Mutating a nanobody against the Spiroplasma UPF0122 protein HER12_01540

The target, UPF0122 protein HER12_01540: MNSLHLEKVEHYYSLFALYHPLLTDKQQKYFREYFLNNLSLQEIAKSLKVSRNAVSDSLQKTMKLLDEYEKKLHLYKKYQARKKIYDKHLDSQFVLKLQEIDKI

The starting binder, a 125-residue nanobody: QVQLQESGGGLVQAGGSLRLSCTTSGFTFNIPVMSWFRQAPGEEREFVGAIFGIGGYTDYADSVKGRFTISRDNAKNTFYLQMNSLKTEDTAVYYCAADAFFQGGLSSPEGYDYWGQGTQVTVSS

The predicted pose of the binder on its target:
């Protein structure tokens, strides 16, 4: 697996997991098929009876939106910072409670 | 050391419900994707559904949408598969799996690094 591709996939998986409620159903569906189910743009276009360019444009817009949400809200950055602290205190019941709150 | 252990399988009548559990150990709380697969005799493993470790996003195979629900309880390090409105074609060995490395291909067994031993679910008519 290409390491640049893995970094891109990890980035957008994380942002999608946090921000997907802010995306339209169509944006979520195209993202799911491309990033989560590893379908090619052509396969998605054929399956959904749309042009390949329409799928590509939707994915690009979705990635831009996810990056904009993170730039403004920092949910992933804050998650990563909390994780570094939690990892130093793995047996703490206090950390376990905070992790449950983070899942709300 | 990462371990996954399924439980809760058994015999159930068609139309009934069953809840499977997958207890995890040796994981940090940042496992990217946990999934359920199933395998009927003579068949390849079939994707059932997945839940993300961050944000709680879930995805399901079309054949189980609306009938099956994946959830988790981090305090117990446990993931669940709630199966409702069971059909005889749901009969299979059910496996939980973890994708620790963001490999993608949620429906592909090759995308998962860690597997449980499986638990048998039998749905009688």
């Amino acid at each position: 697996m290409n390491s640049l591709h893995l970094e891109k996939v990890e980035h957008y998986y994380s942002l999608f997991a946090l921000y997907h409620p802010l995306l339209t159903d169509k944006q979520q569906k195209y993202f799911r098929e491309y990033f989560l189910n590893n379908l090619s743009l052509q396969e998605i276009a054929k399956s959904l009876k749309v042009s390949r360019n329409a799928v590509s444009d939707s994915l690009q817009k979705t990635m831009k939106l996810l990056d904009e949400y993170e730039k403004k809200l920092h949910l992933y950055k804050k998650y990563q910072a909390r994780k570094k602290i939690y990892d130093k205190h793995l047996d703490s019941q206090f950390v376990l409670k905070l992790q449950e709150i983070d899942k709300i | 050391q990462v371990q996954l252990q399924e439980s809760g399988g058994g015999l159930v009548q068609a139309g009934g419900s069953l809840r499977l559990s997958c207890t995890t150990s040796g994981f940090t709380f940042n496992i990217p994707v946990m999934s359920w697969f199933r395998q009927a005799p003579g068949e390849e493993r079939e994707f059932v559904g997945a839940i993300f470790g961050i944000g709680g996003y879930t995805d399901y195979a079309d054949s189980v949408k609306g009938r099956f629900t994946i959830s988790r309880d981090n305090a117990k390090n446990t993931f669940y598969l709630q199966m409702n409105s069971l059909k005889t074609e749901d009969t299979a060995v059910y496996y939980c799996a973890a994708d620790a490395f963001f490999q993608g291909g949620l429906s592909s067994p090759e995308g998962y690094d860690y597997w449980g031993q499986g638990t048998q679910v039998t749905v009688s008519s």

The site is mostly helical. It includes a largely nonpolar patch formed by the target's Y13, A17, L18, Y76 and Y79, along with its R32 and L36 and, near the end of the chain, E100 and K103. The nanobody meets it mainly through the CDR2 and CDR3 loops. Residues are numbered sequentially along each chain, without an antibody scheme.

Binding has not been measured, so every structure and outcome here is a computed prediction. Each variant is made from, and compared with, the best design so far, called the parent.

Binder N30, in CDR1, only grazes the target's Y79 and K83. What would you expect N30S to do to binding? It probably strengthens it, according to the prediction, and the variant becomes the parent. S30 hydrogen bonds through its backbone to target K83 and D87, and through its hydroxyl to D87. The pose shifts: binder F29, F47 and L106 gain contacts with target D87, L36 and Y13 respectively, while CDR3 gives up its backbone bonds to L36. The short serine may let CDR1 settle against the helix.

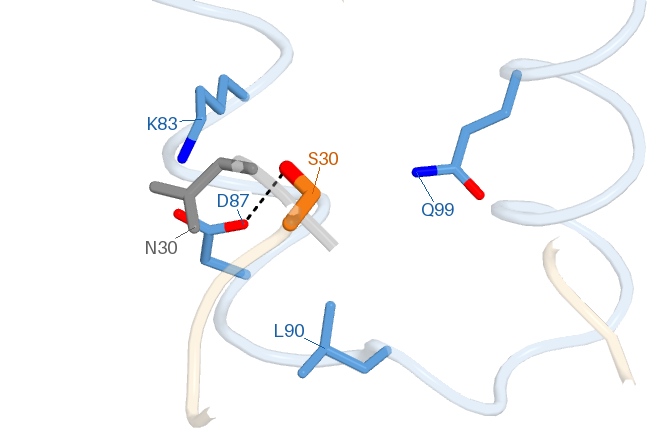
N30S near target K83 and D87, with the old binder laid onto the new pose, the old side chain gray, the new one orange and target residues blue. Here and below, any dashes link polar atoms that lie close in one sampled model; the text counts only contacts that most of the models share.

Binder G56, in CDR2, lies just within reach of target K103. Is G56I predicted to strengthen or weaken binding? It is predicted to weaken it greatly. The isoleucine makes only glancing contact with target A17, H20 and K103, the pose moves, and binder S30 loses its backbone bonds to the target. A branched side chain probably does not fit here without displacing the nanobody.

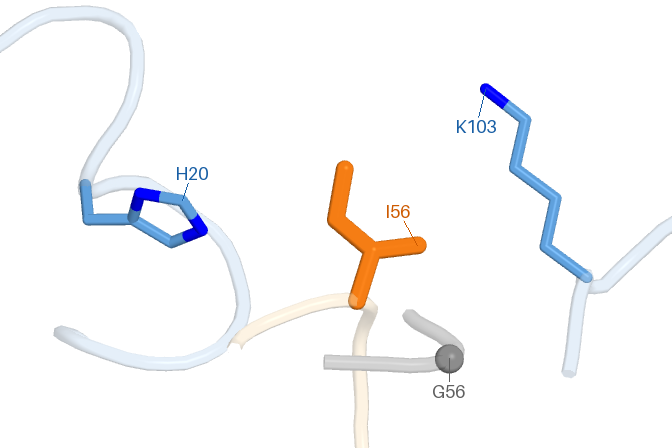
G56I beside target H20 and K103.

Binder S30 hydrogen bonds to target K83 and D87. What is the net effect of altering the parent to give S30G? A large net loss in predicted binding. Glycine keeps none of those bonds and merely brushes target Y79, and the pose shifts, undoing the contacts that binder F29, F47 and L106 gained with serine. The missing hydroxyl and a more flexible backbone may both loosen CDR1.

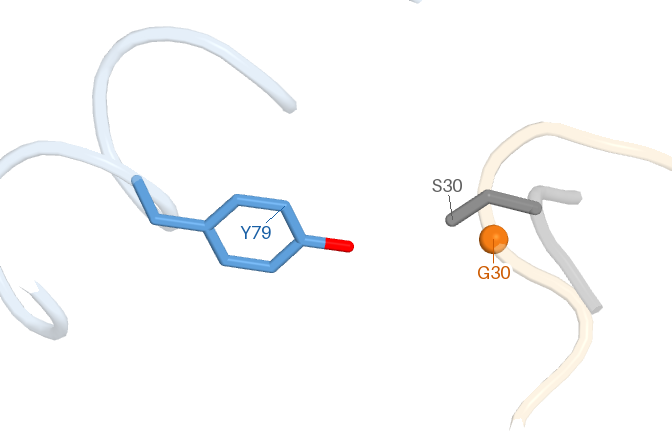
S30G near target Y79, with the old binder laid onto the new pose.

Binder G104, in CDR3, has a faint contact with target V9. What, if anything, should G104T do to binding? Probably nothing: predicted binding is about the same, and the parent is kept. Threonine just reaches target L6, and binder S108 loses a hydrogen bond to target N38. The position seems peripheral enough to accept a small side chain without profiting from it.

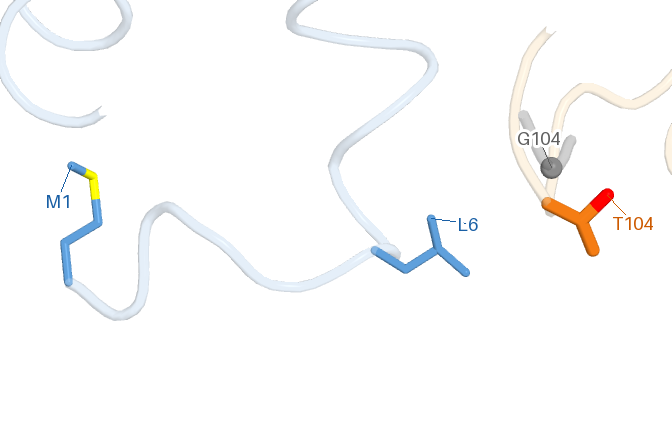
G104T with target M1 and L6.

Binder D59, in CDR2, forms a salt bridge with target R32. Does D59Y strengthen or weaken predicted binding? It weakens it. Tyrosine lies against R32 and hydrogen bonds to target N37, but the salt bridge is gone, as is the bond from binder S107 to the backbone of target L36. A neutral ring appears to be a poorer partner for the arginine than a carboxylate.

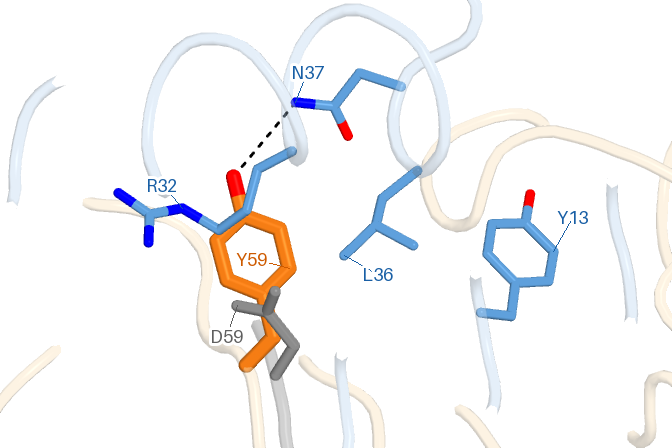
D59Y among target Y13, R32, L36 and N37.

Binder I54, in CDR2, nestles against target L18, Y76 and Y79. What is the net effect of I54F? A net gain in predicted binding, and the mutation joins N30S in the parent. Phenylalanine keeps those neighbours and also reaches target S14, while binder D62 gains a salt bridge with target R32. The larger ring probably fills this nonpolar, tyrosine-lined pocket more completely.

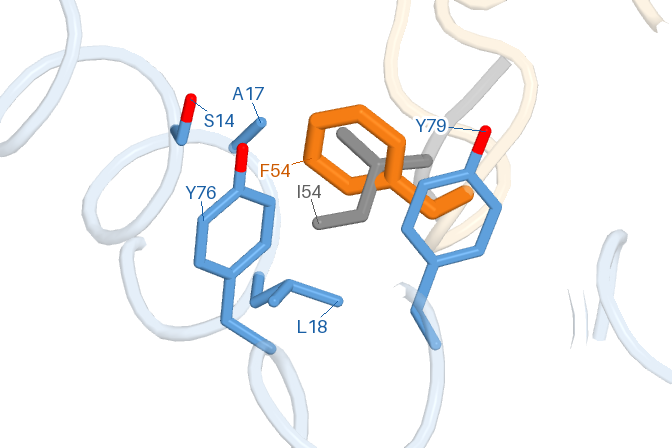
I54F among target S14, A17, L18, Y76 and Y79.

Binder Y57, also in CDR2, rests on target F16, A17 and H20. What would you expect of Y57P? Much weaker binding is predicted. The variant cannot be placed reliably on the target, so its contacts are unknown. Proline removes the aromatic surface and restricts the backbone, and either change could upset the loop.

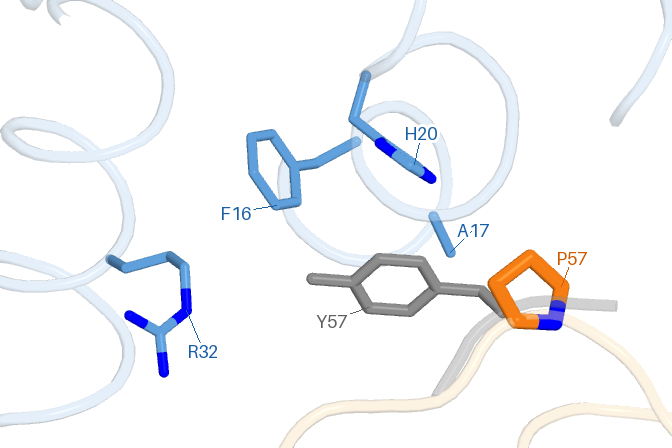
Y57P laid onto the earlier design's pose, near target F16, A17 and H20.

Binder S107, in CDR3, sits against target L36 and hydrogen bonds to its backbone. Is S107L predicted to strengthen or weaken binding? To weaken it, by a wide margin. Leucine contacts target L36 and N38 but has no hydroxyl to make the bond. Extra nonpolar contact apparently cannot replace that polar link.

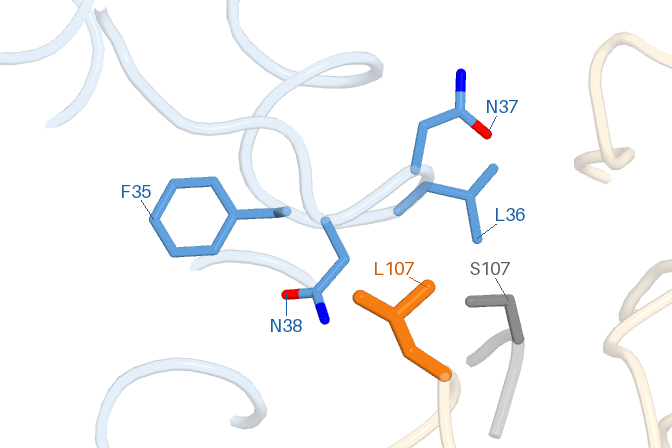
S107L beside target F35, L36, N37 and N38.

Binder F102, in CDR3, leans on target E10. What is the net effect of changing the parent to give F102K? A net gain in computed binding, so the parent becomes N30S/I54F/F102K. The lysine hardly meets the target, only skimming its L6, and its own contacts do not explain the result. Elsewhere, binder F101 now lies against target V9 and E10, and binder G56 forms a backbone-to-backbone bond with target K103. The benefit may therefore come from the way the loops settle.

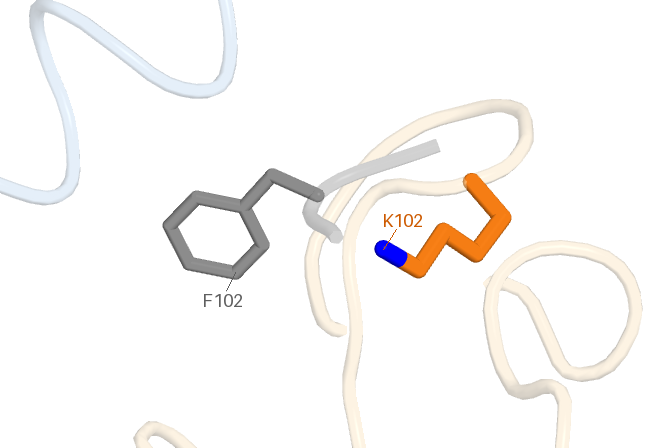
F102K with the old binder laid onto the new pose and no target residue close enough to draw.

Binder F54 is surrounded by target S14, A17, L18, Y76 and Y79. What should F54A do to binding? It probably weakens it, and the predicted drop is large. Alanine retains only L18 and Y79 as partners, and binder G55 and G56 lose their backbone bonds to target D102 and K103. This suggests that the ring both fills the pocket and positions the adjoining backbone.

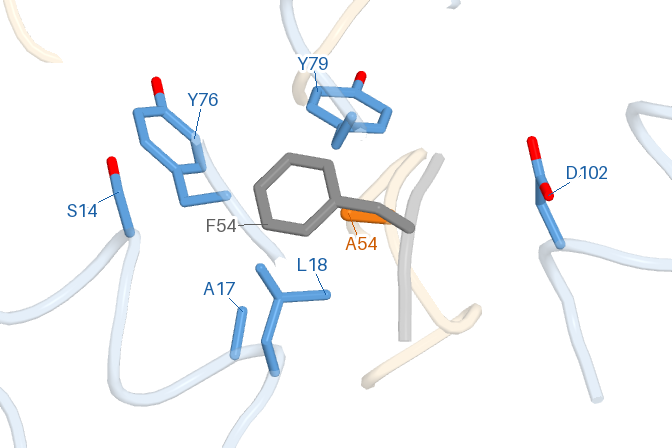
F54A among target S14, A17, L18, Y76, Y79 and D102.

The backbone of binder G56 is now bonded to that of target K103. Is G56T predicted to strengthen or weaken binding? It is predicted to weaken it severely, and no dependable bound arrangement emerges. Threonine is smaller and more polar than isoleucine, yet both fare badly. Both branch close to the backbone, where the loop may need the compactness or unusual backbone angles of glycine.

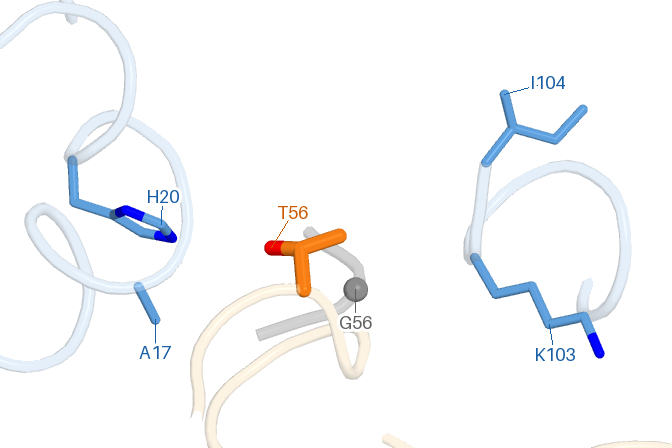
G56T near target A17, H20, K103 and I104.

Binder G53, in CDR2, makes marginal contact with target Y79 and D102. What net effect does G53R have? A large net loss in predicted binding, with the nanobody's placement left uncertain. Although arginine could in principle pair with target D102, there is probably too little room for it next to binder F54.

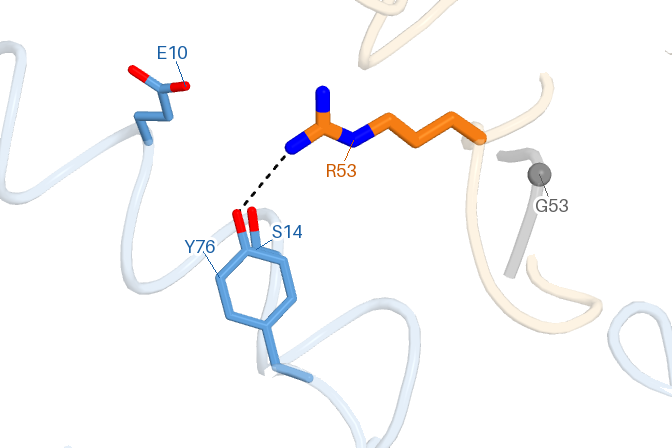
G53R with target E10, S14 and Y76.

The ring of binder F54 occupies the pocket between target S14, A17, L18, Y76 and Y79. What would you expect F54G to do? The prediction is far weaker binding, with no trustworthy pose from which to read contacts. As with alanine, emptying the pocket is the likely cause, and a run of glycines from binder position 53 to 56 may also leave the loop too mobile.

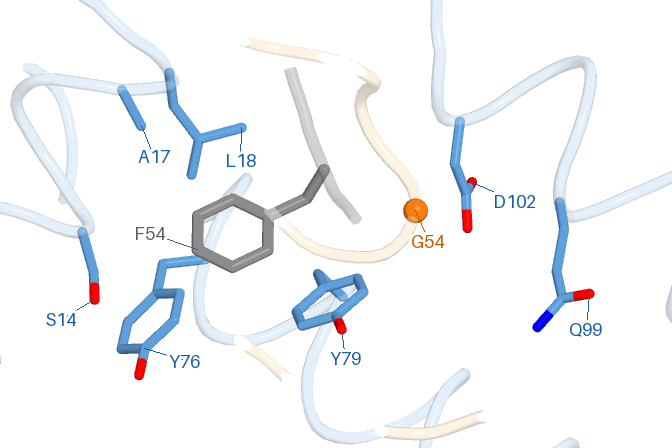
F54G laid onto the earlier design's pose, with target S14, A17, L18, Y76 and Y79.

In the current parent, binder S107 touches target L36 and hydrogen bonds both to its backbone and to target N38. Does S107R strengthen or weaken modelled binding? It weakens it sharply. Arginine contacts target L36 and N37 and bonds to N37, but the serine's bonds disappear. Binder F47 also parts from target L36, and binder D59 loses its bond to target Y13. A long polar side chain seems unable to reproduce the serine's close fit.

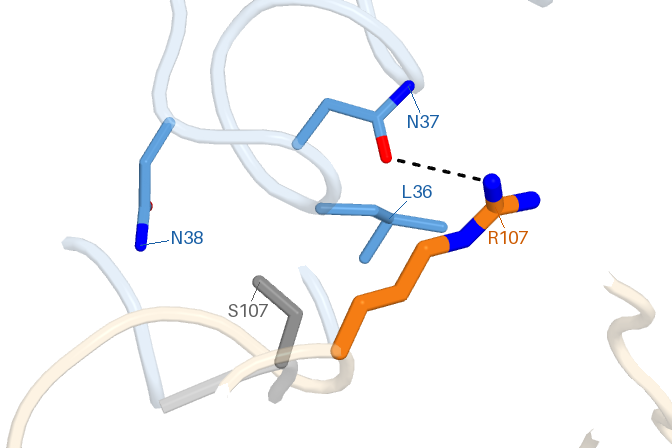
S107R beside target L36, N37 and N38.

Binder F27, in CDR1, is only lightly in touch with target L90. What is the net effect of F27H? A net loss in predicted binding. Histidine settles against target Y86 and L90, and binder F29 gains contacts with target Y79 and K83. However, binder S30, G55 and G56 lose backbone bonds to target D87, D102 and K103 respectively. The new packing seems to be worth less than the bonds it displaces.

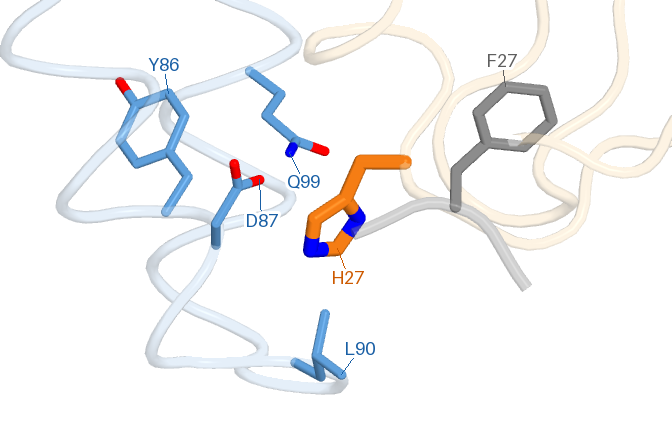
F27H near target Y86, D87 and L90, with the old binder laid onto the new pose.

The hydroxyl of binder S107 links to target N38 and the backbone of target L36. What, if anything, would S107I do to binding? It is predicted to weaken it. Isoleucine lies against target L36 and N37 without either bond, and binder D62 loses its salt bridge to target R32. The lost hydroxyl is again a likely cause, though the contacts do not show why the cost is smaller than with leucine or arginine.

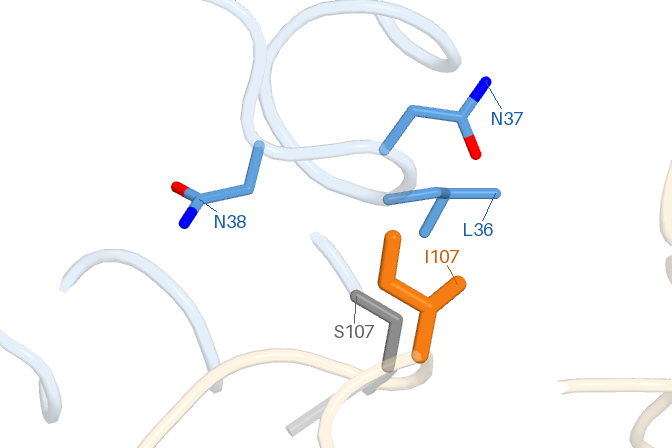
S107I beside target L36, N37 and N38.

With binder S107 still bonded to target L36 and N38 in the parent, is S107M predicted to strengthen or weaken binding? To weaken it greatly. Methionine touches target L36 and N37 but makes neither hydrogen bond, and binder F101 loses contact with target V9. Flexible, branched and charged replacements all fall short, which points to the serine's small size and hydroxyl as the useful features.

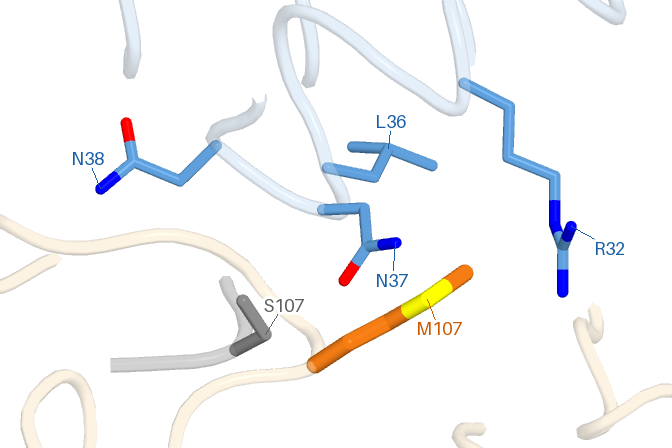
S107M with target R32, L36, N37 and N38.

The best design overall is N30S/I54F/F102K, which has a confidently modelled interface and is predicted to bind far better than the starting nanobody.

Its sequence: QVQLQESGGGLVQAGGSLRLSCTTSGFTFSIPVMSWFRQAPGEEREFVGAIFGFGGYTDYADSVKGRFTISRDNAKNTFYLQMNSLKTEDTAVYYCAADAFKQGGLSSPEGYDYWGQGTQVTVSS

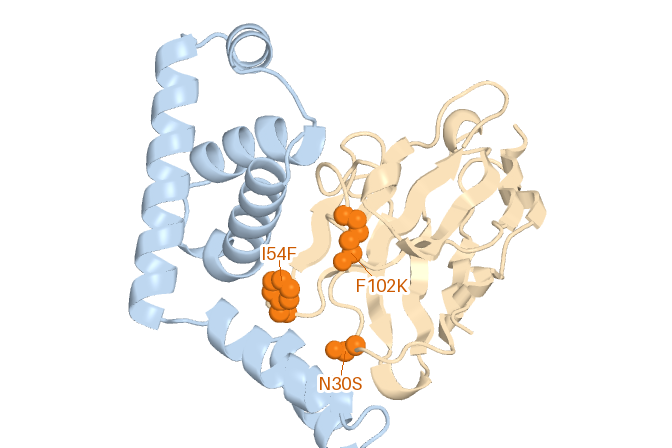
The whole final complex, with the target pale blue, the binder pale orange and the side chains that differ from the start as orange spheres.

Against this target, the predictions favor an aromatic CDR2 held in place by short polar links. Binder position 54 needs a large nonpolar side chain, phenylalanine being the best tried, for the pocket formed by target S14, A17, L18, Y76 and Y79. Beside it, binder F52 and Y57 cover target Y13, F16, A17 and H20. Glycine is favored at binder positions 53 and 56, in a loop whose G55 and G56 bond to the backbone of target D102 and K103.

Around that core, the predictions favor serine at binder position 30 for target K83 and D87, aspartate at 59 for target R32, and serine at 107 for target N38 and the L36 backbone. Binder F47, F101 and L106 add nonpolar contact, though none was varied. Lysine does better than phenylalanine at binder position 102, apparently indirectly, and 104 tolerates threonine. The changes to avoid in the binder are shrinking 54, adding bulk at 53 or 56, putting proline at 57, removing the hydroxyl at 30 or 107, and trading a salt bridge or backbone hydrogen bonds for extra packing, as D59Y and F27H do.